# Designing a minibinder against an archaeal HEPN domain protein

The target is a HEPN domain-containing protein from unclassified Candidatus Micrarchaeota, possibly just one domain of it. All structures and binding outcomes here come from computer predictions, and none has been measured.

Target sequence: MKRNLSDLLRDNEVKAVKPDEEQAKDCIAVAERDLKASLANLKMGEFDWAFAVAYNAMIQATRALMLAEGYAPVGEAHHKAVVDYAWMKLGASAEGEAEFFEHARKKRHHVVYDKAGTVTRREAEEALTHATKLVAAIKNKLKR

Starting design, a 68-residue minibinder: MRSPEEFLRERREELLRLIDRLSPEEALELIREVAREFYRRFEDSFGAMSEIGPLMVEFREKIERRRR

This is the structural model for those sequences.
């Protein structure tokens, strides 16, 4: 069951902060650089890192949305809070991208194990595709 | 505790010193190991993770030039 904003605040996963449009723009710029770096790694056959960097682009774009809307993740579960925020805000309009984001969060733990969990080319391509769409969706939402 | 930026700077300097002394295969494995250690240590540091992609590209390009 996906949690709403009240749940995230109650569970101390996110906290209210002063909205920060400038930091939000910085996070988008980082996300866009990550998408370019992910593509470069993909072309070089570094599929694990193409995946990990695409995932970070999703994180950074969602952080931009959080900061613009006056929220920040709290505690050690930073990644889960960010993913849950994306689900809450984008699930109706970008359900596939939010769903993949949660999948990518779980899979990132295996990226460090060359021998057992090596990311395939297809998986890296899929991650970059979804990250690109998620970043675009968030940028559109931030135009409002 | 060592910041992500300090960790990468030191590792980058080390890689630059060693890359000419290693075979292409050894250099690639060293770079991957540095990236794995960084990821394990700093995966919850959002800003830090944006440094791995460019690092991998930089050193892979240096290694590919040596093969030519």
């Amino acid at each position: 069951m996906k949690r709403n904003l009240s749940d995230l605040l109650r569970d101390n996963e996110v906290k209210a902060v002063k909205p920060d449009e400038e930091q939000a723009k910085d996070c988008i710029a980082v996300a866009e650089r990550d998408l370019k770096a992910s593509l470069a790694n993909l072309k070089m056959g570094e599929f694990d890192w193409a995946f990990a960097v695409a995932y970070n682009a999703m994180i950074q774009a969602t952080r931009a949305l959080m900061l613009a809307e006056g929220y920040a993740p709290v505690g050690e579960a930073h990644h889960k809070a960010v993913v849950d925020y994306a689900w809450m805000k984008l699930g109706a309009s970008a359900e596939g991208e939010a769903e993949f984001f949660e999948h990518a969060r779980k899979k990132r733990h295996h990226v460090v194990y060359d021998k057992a969990g090596t990311v395939t080319r297809r998986e890296a391509e899929e991650a970059l595709t979804h990250a690109t769409k998620l970043v675009a969706a968030i940028k559109n939402k931030l135009k409002r | 505790m060592r910041s992500p930026e300090e960790f990468l700077r030191e590792r980058r300097e080390e890689l630059l010193r060693l890359i000419d002394r290693l075979s292409p295969e050894e250099a690639l494995e060293l770079i991957r190991e540095v990236a794995r250690e960084f990821y394990r240590r700093f995966e919850d540091s959002f800003g830090a993770m944006s440094e791995i992609g460019p690092l991998m590209v930089e050193f892979r390009e240096k290694i590919e030039r040596r093969r030519r």

The binder meets the target with its second and third helices and the loop between them. From helix 2, Ala35 and Tyr39 rest on target Trp49, Tyr39 also touches target Val111 and Val112, and Arg32 forms a salt bridge with target Glu46. In the loop, Glu43 and Asp44 hydrogen bond to target His79.

Helix 3 begins with Phe46, which lies against target Ile59, Arg63, His78 and His79. Farther along, binder Pro54, Val57 and Glu61 touch target Ala37, Ala40 and Met44, respectively, while binder Arg60 pairs with target Glu46.

Each variant is made from the running best, initially this design, and compared with it.

## Variant 1

Problem: What does Gly53→Ala, in helix 3, do to predicted binding?

Solution: The mutation is predicted to be harmless but no help. The glycine's backbone hydrogen bond to target Asn41 gives way to alanine packing against target Val53. A methyl group seems to fit here, with gains and losses roughly cancelling. The starting design remains the running best.

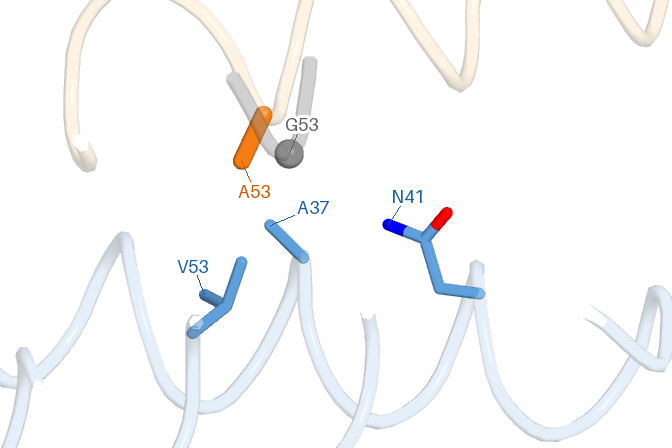
Gly53→Ala beside target Ala37, Asn41 and Val53, with the old side chain in gray, the new in orange and target residues in blue. The close-ups each come from a single predicted structure, whose polar contacts are dashed; the description keeps to bonds found in a majority of the models.

## Variant 2

Problem: How does Gly47→Asn, near the start of helix 3, fare?

Solution: This variant is a better predicted binder. Glycine only grazes target Gln60, whereas asparagine hydrogen bonds to it, and the backbone of binder Phe46 gains a hydrogen bond to target Asn56. A small amide plausibly suits this polar patch. Asn47 joins the running best.

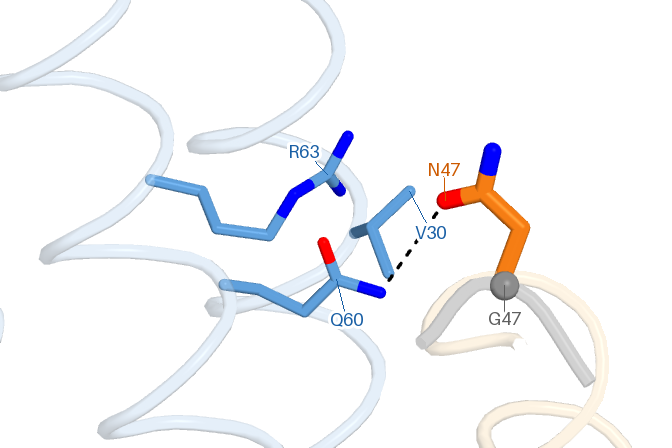
Gly47→Asn with target Val30, Gln60 and Arg63.

## Variant 3

Problem: What follows from Phe46→Trp, at the head of helix 3?

Solution: Tryptophan is expected to enhance affinity. It keeps phenylalanine's backbone hydrogen bonds and its packing against target Ile59, Arg63 and His79, and also reaches target Pro73, Glu76, Ala77, His78 and Val82. The larger ring probably fills this pocket more completely.

Elsewhere, binder Asp44 gains a backbone hydrogen bond to target His79 and a salt bridge with target Arg108, and binder Glu29 pairs with target Lys115. Trp46 is carried forward.

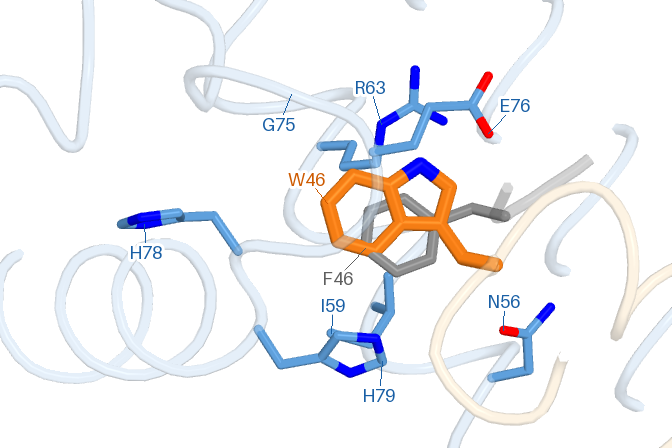
Phe46→Trp among target Asn56, Ile59, Arg63, Gly75, Glu76, His78 and His79.

## Variant 4

Problem: How does Pro54→Asp, within helix 3, compare?

Solution: The variant is predicted to bind more weakly. Proline sits against target Ala37, while aspartate leaves that contact and forms a salt bridge with target Arg33. An exposed ion pair, competing with water, may not repay the loss of snug nonpolar packing. Pro54 stays.

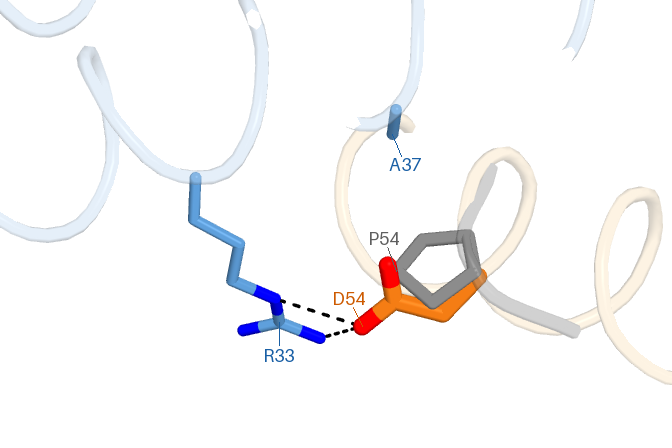
Pro54→Asp with target Arg33 and Ala37.

## Variant 5

Problem: What is the joint effect of Arg32→Phe/Asp44→His/Glu51→Ala, spanning helix 2, the loop and helix 3?

Solution: Together they are predicted to be very harmful. The original residues form salt bridges with target Glu46, Arg108 and Arg33, respectively, and the replacements are essentially uncharged. Losing this charge matching is a plausible cause, but the variant cannot be placed reliably on the target, and no mutation can be singled out. None is kept.

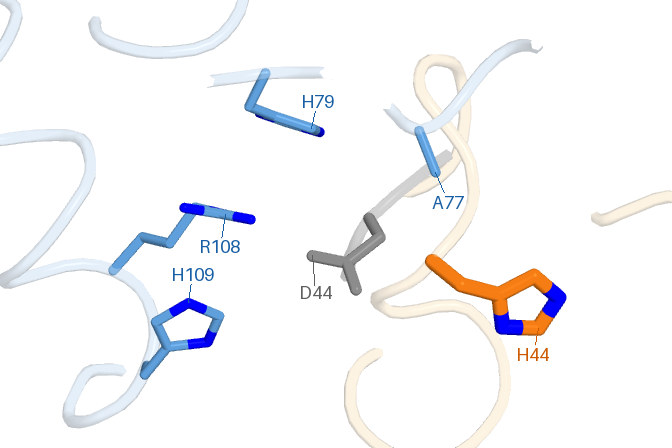
Asp44→His, with the variant laid onto the earlier design's pose, near target Ala77, His79, Arg108 and His109.

## Variant 6

Problem: What happens with Glu29→Lys, a charge reversal in helix 2?

Solution: Lysine is expected to reduce affinity. Glutamate pairs with target Lys115, whereas lysine finds no lasting partner and may be repelled. Binder Asp44 also loses its links to target His79 and Arg108, so the cost may not be purely local. Glu29 is retained.

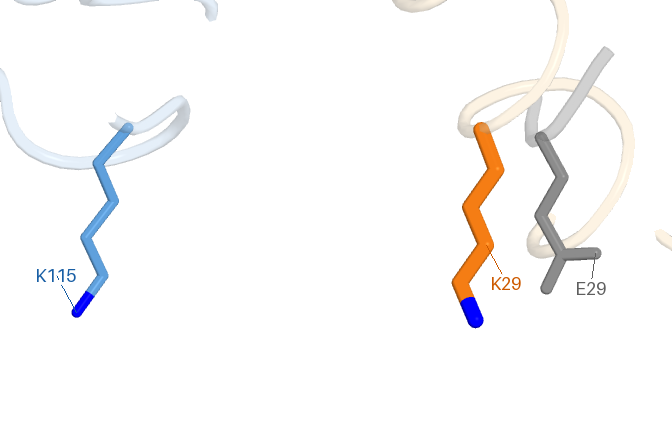
Glu29→Lys with target Lys115.

## Variant 7

Problem: Where does Trp46→His, in helix 3, leave the design?

Solution: It becomes a much poorer predicted binder. Histidine preserves the backbone hydrogen bonds and adds bonds to target Arg63 and His78, but no longer packs against target Pro73, Glu76, Ala77, His79 or Val82. Taken with the phenylalanine comparison, this suggests that the pocket values a broad ring surface above extra polar bonds. Trp46 stays.

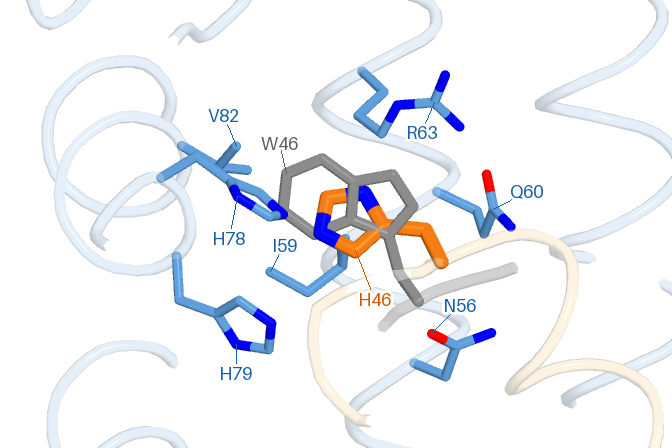
Trp46→His among target Asn56, Ile59, Gln60, Arg63, His78, His79 and Val82.

## Variant 8

Problem: What does Pro54→Ala do in helix 3?

Solution: Predicted binding is weaker. Alanine loses proline's contact with target Ala37 and makes no stable new one. Since aspartate also loses that contact and also does worse, the proline ring's packing, or the shape it gives the helix, seems to matter. The running best is unchanged.

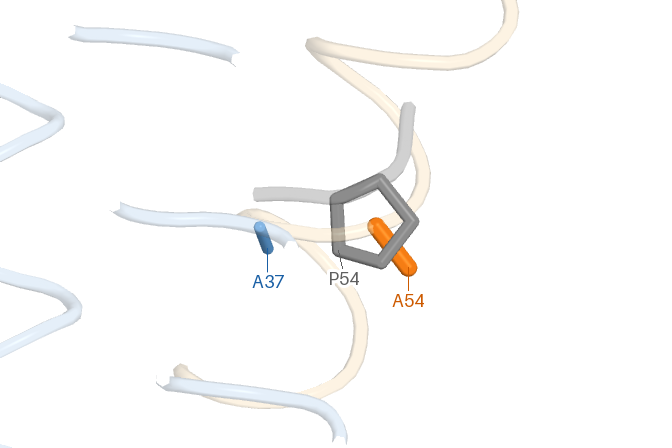
Pro54→Ala with target Ala37.

## Variant 9

Problem: How does Arg32→Tyr/Tyr39→Gln/Met56→Ile, across helices 2 and 3, perform?

Solution: The combination is expected to reduce affinity sharply. Tyr32 replaces the salt bridge to target Glu46 with a hydrogen bond and packing. Gln39 still touches target Val112, but gives up tyrosine's packing on target Trp49 and Val111 and its hydrogen bond to the backbone of target Arg108. Ile56, like methionine, rests on target Trp49.

Stripping an aromatic ring from a hydrophobic patch is a likely cost, although the mutations' effects cannot be separated. All are discarded.

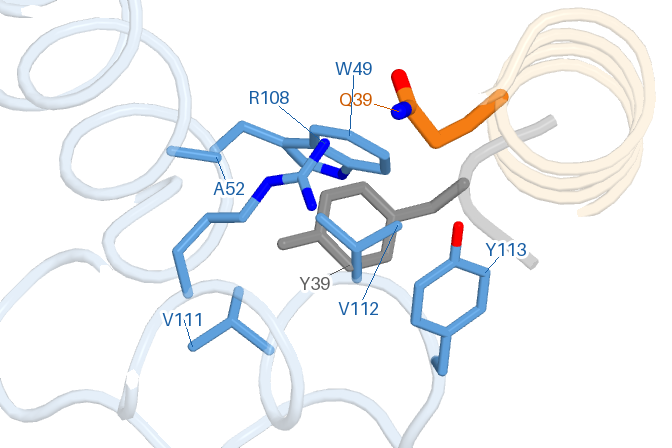
Tyr39→Gln with target Trp49, Ala52, Arg108, Val111, Val112 and Tyr113.

## Variant 10

Problem: What comes of Glu43→Trp, in the loop between helices 2 and 3?

Solution: This mutation is predicted to be harmful. Glutamate's hydrogen bond to target His109 is exchanged for packing against target His79 and Arg108, the very partners that neighboring binder Asp44 now loses. The bulky ring may crowd out a useful polar arrangement. Glu43 remains.

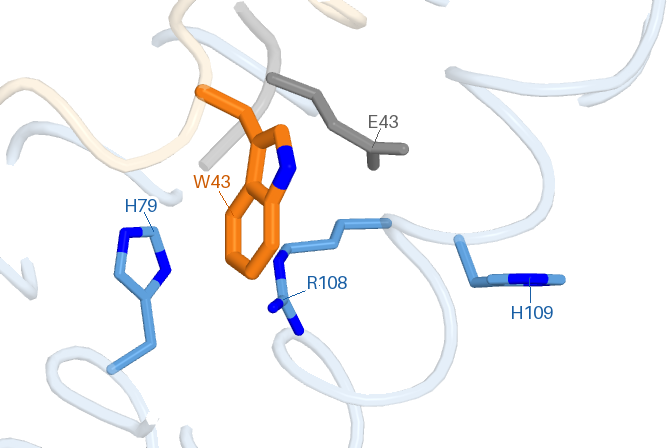
Glu43→Trp with target His79, Arg108 and His109.

## Variant 11

Problem: How does Glu61→Arg, late in helix 3, affect the design?

Solution: The variant is predicted to bind far more weakly. Both side chains lie against target Met44, so the local contact does not explain the drop. The distant salt bridges of binder Glu29 and Asp44 disappear, hinting that the charge reversal shifts how the binder sits. Glu61 is kept.

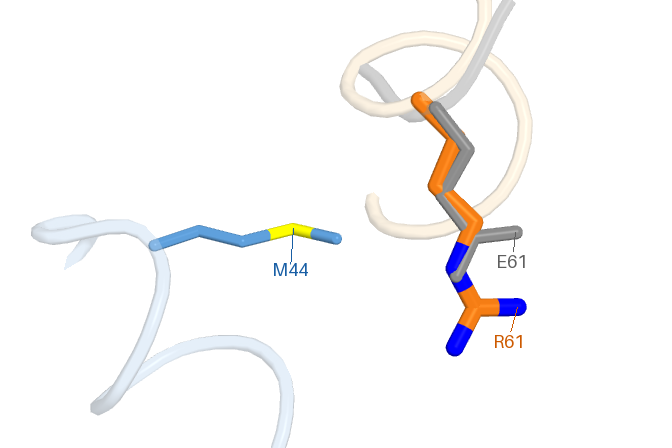
Glu61→Arg with target Met44.

## Variant 12

Problem: What is the effect of Arg36→His, in helix 2?

Solution: Expected affinity is about the same. Arginine touches target Asp114, and histidine touches target Val112 instead, apparently an even trade. The salt bridge from binder Glu29 to target Lys115 also disappears, which suggests that it is not essential. The running best keeps Arg36.

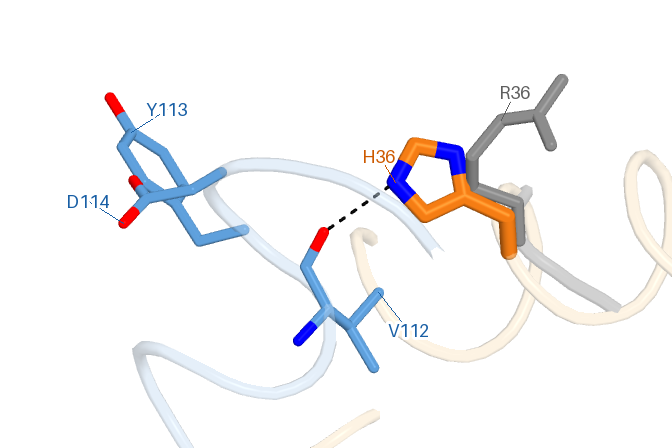
Arg36→His with target Val112, Tyr113 and Asp114.

## Variant 13

Problem: Does Ile31→Leu, in helix 2, alter predicted binding?

Solution: It is predicted to be helpful. Neither residue makes steady contact with the target, so the interface offers no explanation. Leucine generally favors helices more than the β-branched isoleucine and might support the binder's own fold. Leu31 enters the running best.

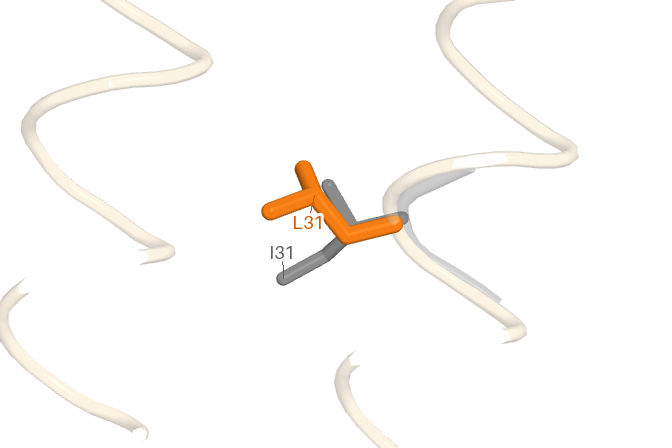
Ile31→Leu, with no target residue close enough to be drawn.

## Variant 14

Problem: Does Ser23→Glu, in the loop before helix 2, alter predicted binding?

Solution: The result is a far poorer predicted binder. Neither residue engages the target, yet binder Asp44 loses its links to target His79 and Arg108, and binder Trp46 its backbone bond to target Asn56. Serine often caps the start of a helix, so replacing it may unsettle helix 2, though this is conjecture. Ser23 stays.

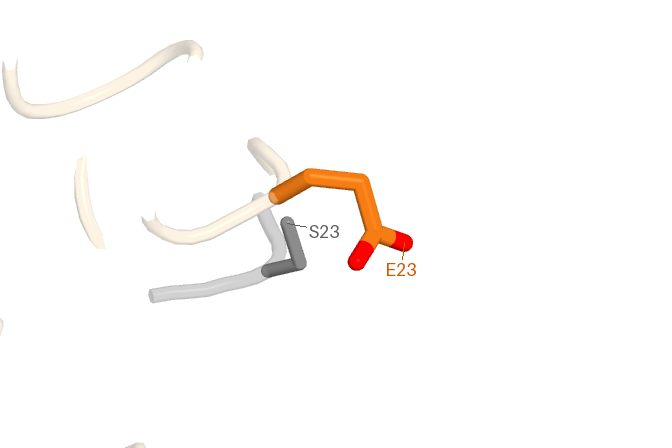
Ser23→Glu, with no target residue near enough to show.

## Variant 15

Problem: What results from Leu28→Ile/Glu33→Asp/Ser45→Arg, in helix 2 and the following loop?

Solution: This variant is predicted to bind more tightly. Serine only brushes target Glu76, while Arg45 lies along it and forms a salt bridge. Ile28 loses leucine's faint contact with target Glu46, and binder position 33 has no steady target partner before or after. The new charge pair is an appealing explanation, but it is not tested alone. All three mutations are carried forward.

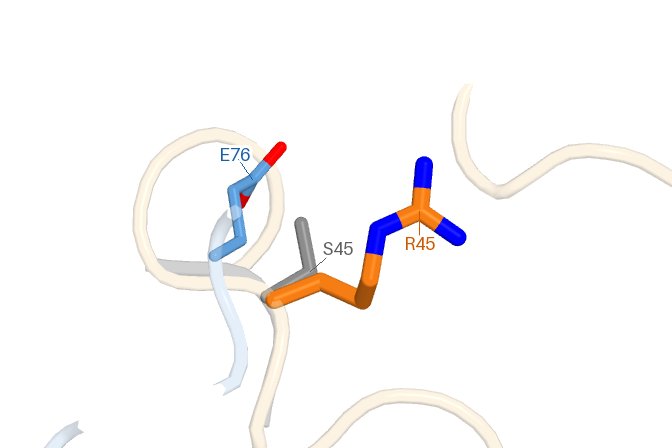
Ser45→Arg with target Glu76.

## Variant 16

Problem: How does Pro54→Asp/Glu61→Arg/Arg66→Leu, all in helix 3, turn out?

Solution: The set is expected to reduce affinity. Asp54 again trades target Ala37 for a salt bridge with target Arg33, Arg61 still touches target Met44, and neither residue at binder position 66 holds a target contact. Binder Tyr39 also slips off target Trp49 and Val111. The first two mutations are each unfavorable alone, which fits this result, while the effect of Leu66 is unknown. None is adopted.

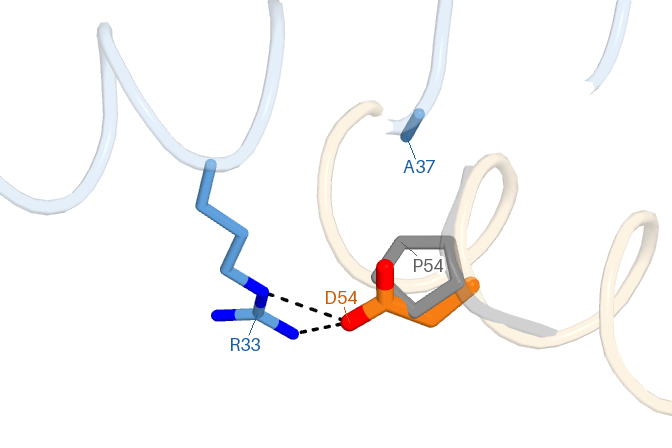
Pro54→Asp, from the combined variant, with target Arg33 and Ala37.

## The overall best design

Variant 15 is the overall best, carrying Leu28→Ile/Ile31→Leu/Glu33→Asp/Ser45→Arg/Phe46→Trp/Gly47→Asn. It is a far better predicted binder than the starting design, and its interface is modelled with confidence.

Final sequence: MRSPEEFLRERREELLRLIDRLSPEEAIELLRDVAREFYRRFEDRWNAMSEIGPLMVEFREKIERRRR

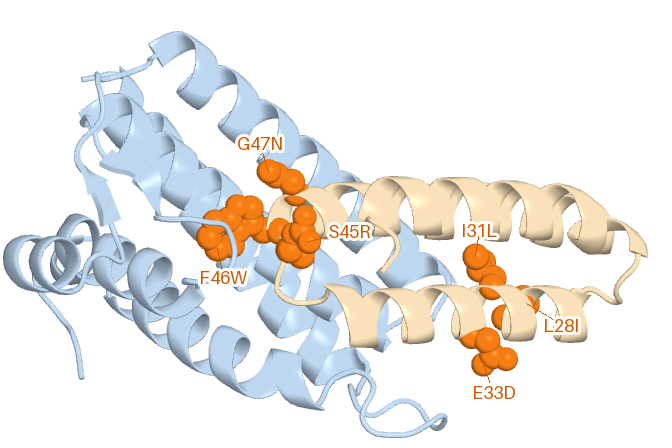
The whole final complex, with the target in pale blue, the binder in pale orange and side chains that differ from the start as orange spheres.

## What the target wants

The predictions favor a large aromatic at binder position 46, in the pocket lined by target Ile59, Arg63, Pro73, His78, His79 and Val82. Tryptophan does better there than phenylalanine and much better than histidine. They also favor a small amide at binder position 47 for target Gln60, and proline at binder position 54 against target Ala37.

The best model also places binder Tyr39 on target Trp49, Val111 and Val112, and matches charges around the interface: binder Arg32 and Arg60 with target Glu46, binder Asp44 with target Arg108, binder Arg45 with target Glu76, and binder Glu51 with target Arg33. These positions are changed only in combination or not at all, so their individual worth is less certain.

Away from the interface, the predictions prefer leucine at binder position 31 and serine at 23. They argue against reversing the charge of binder Glu29 or Glu61, putting a bulky ring at binder position 43, and giving up close packing merely to add a salt bridge or hydrogen bond.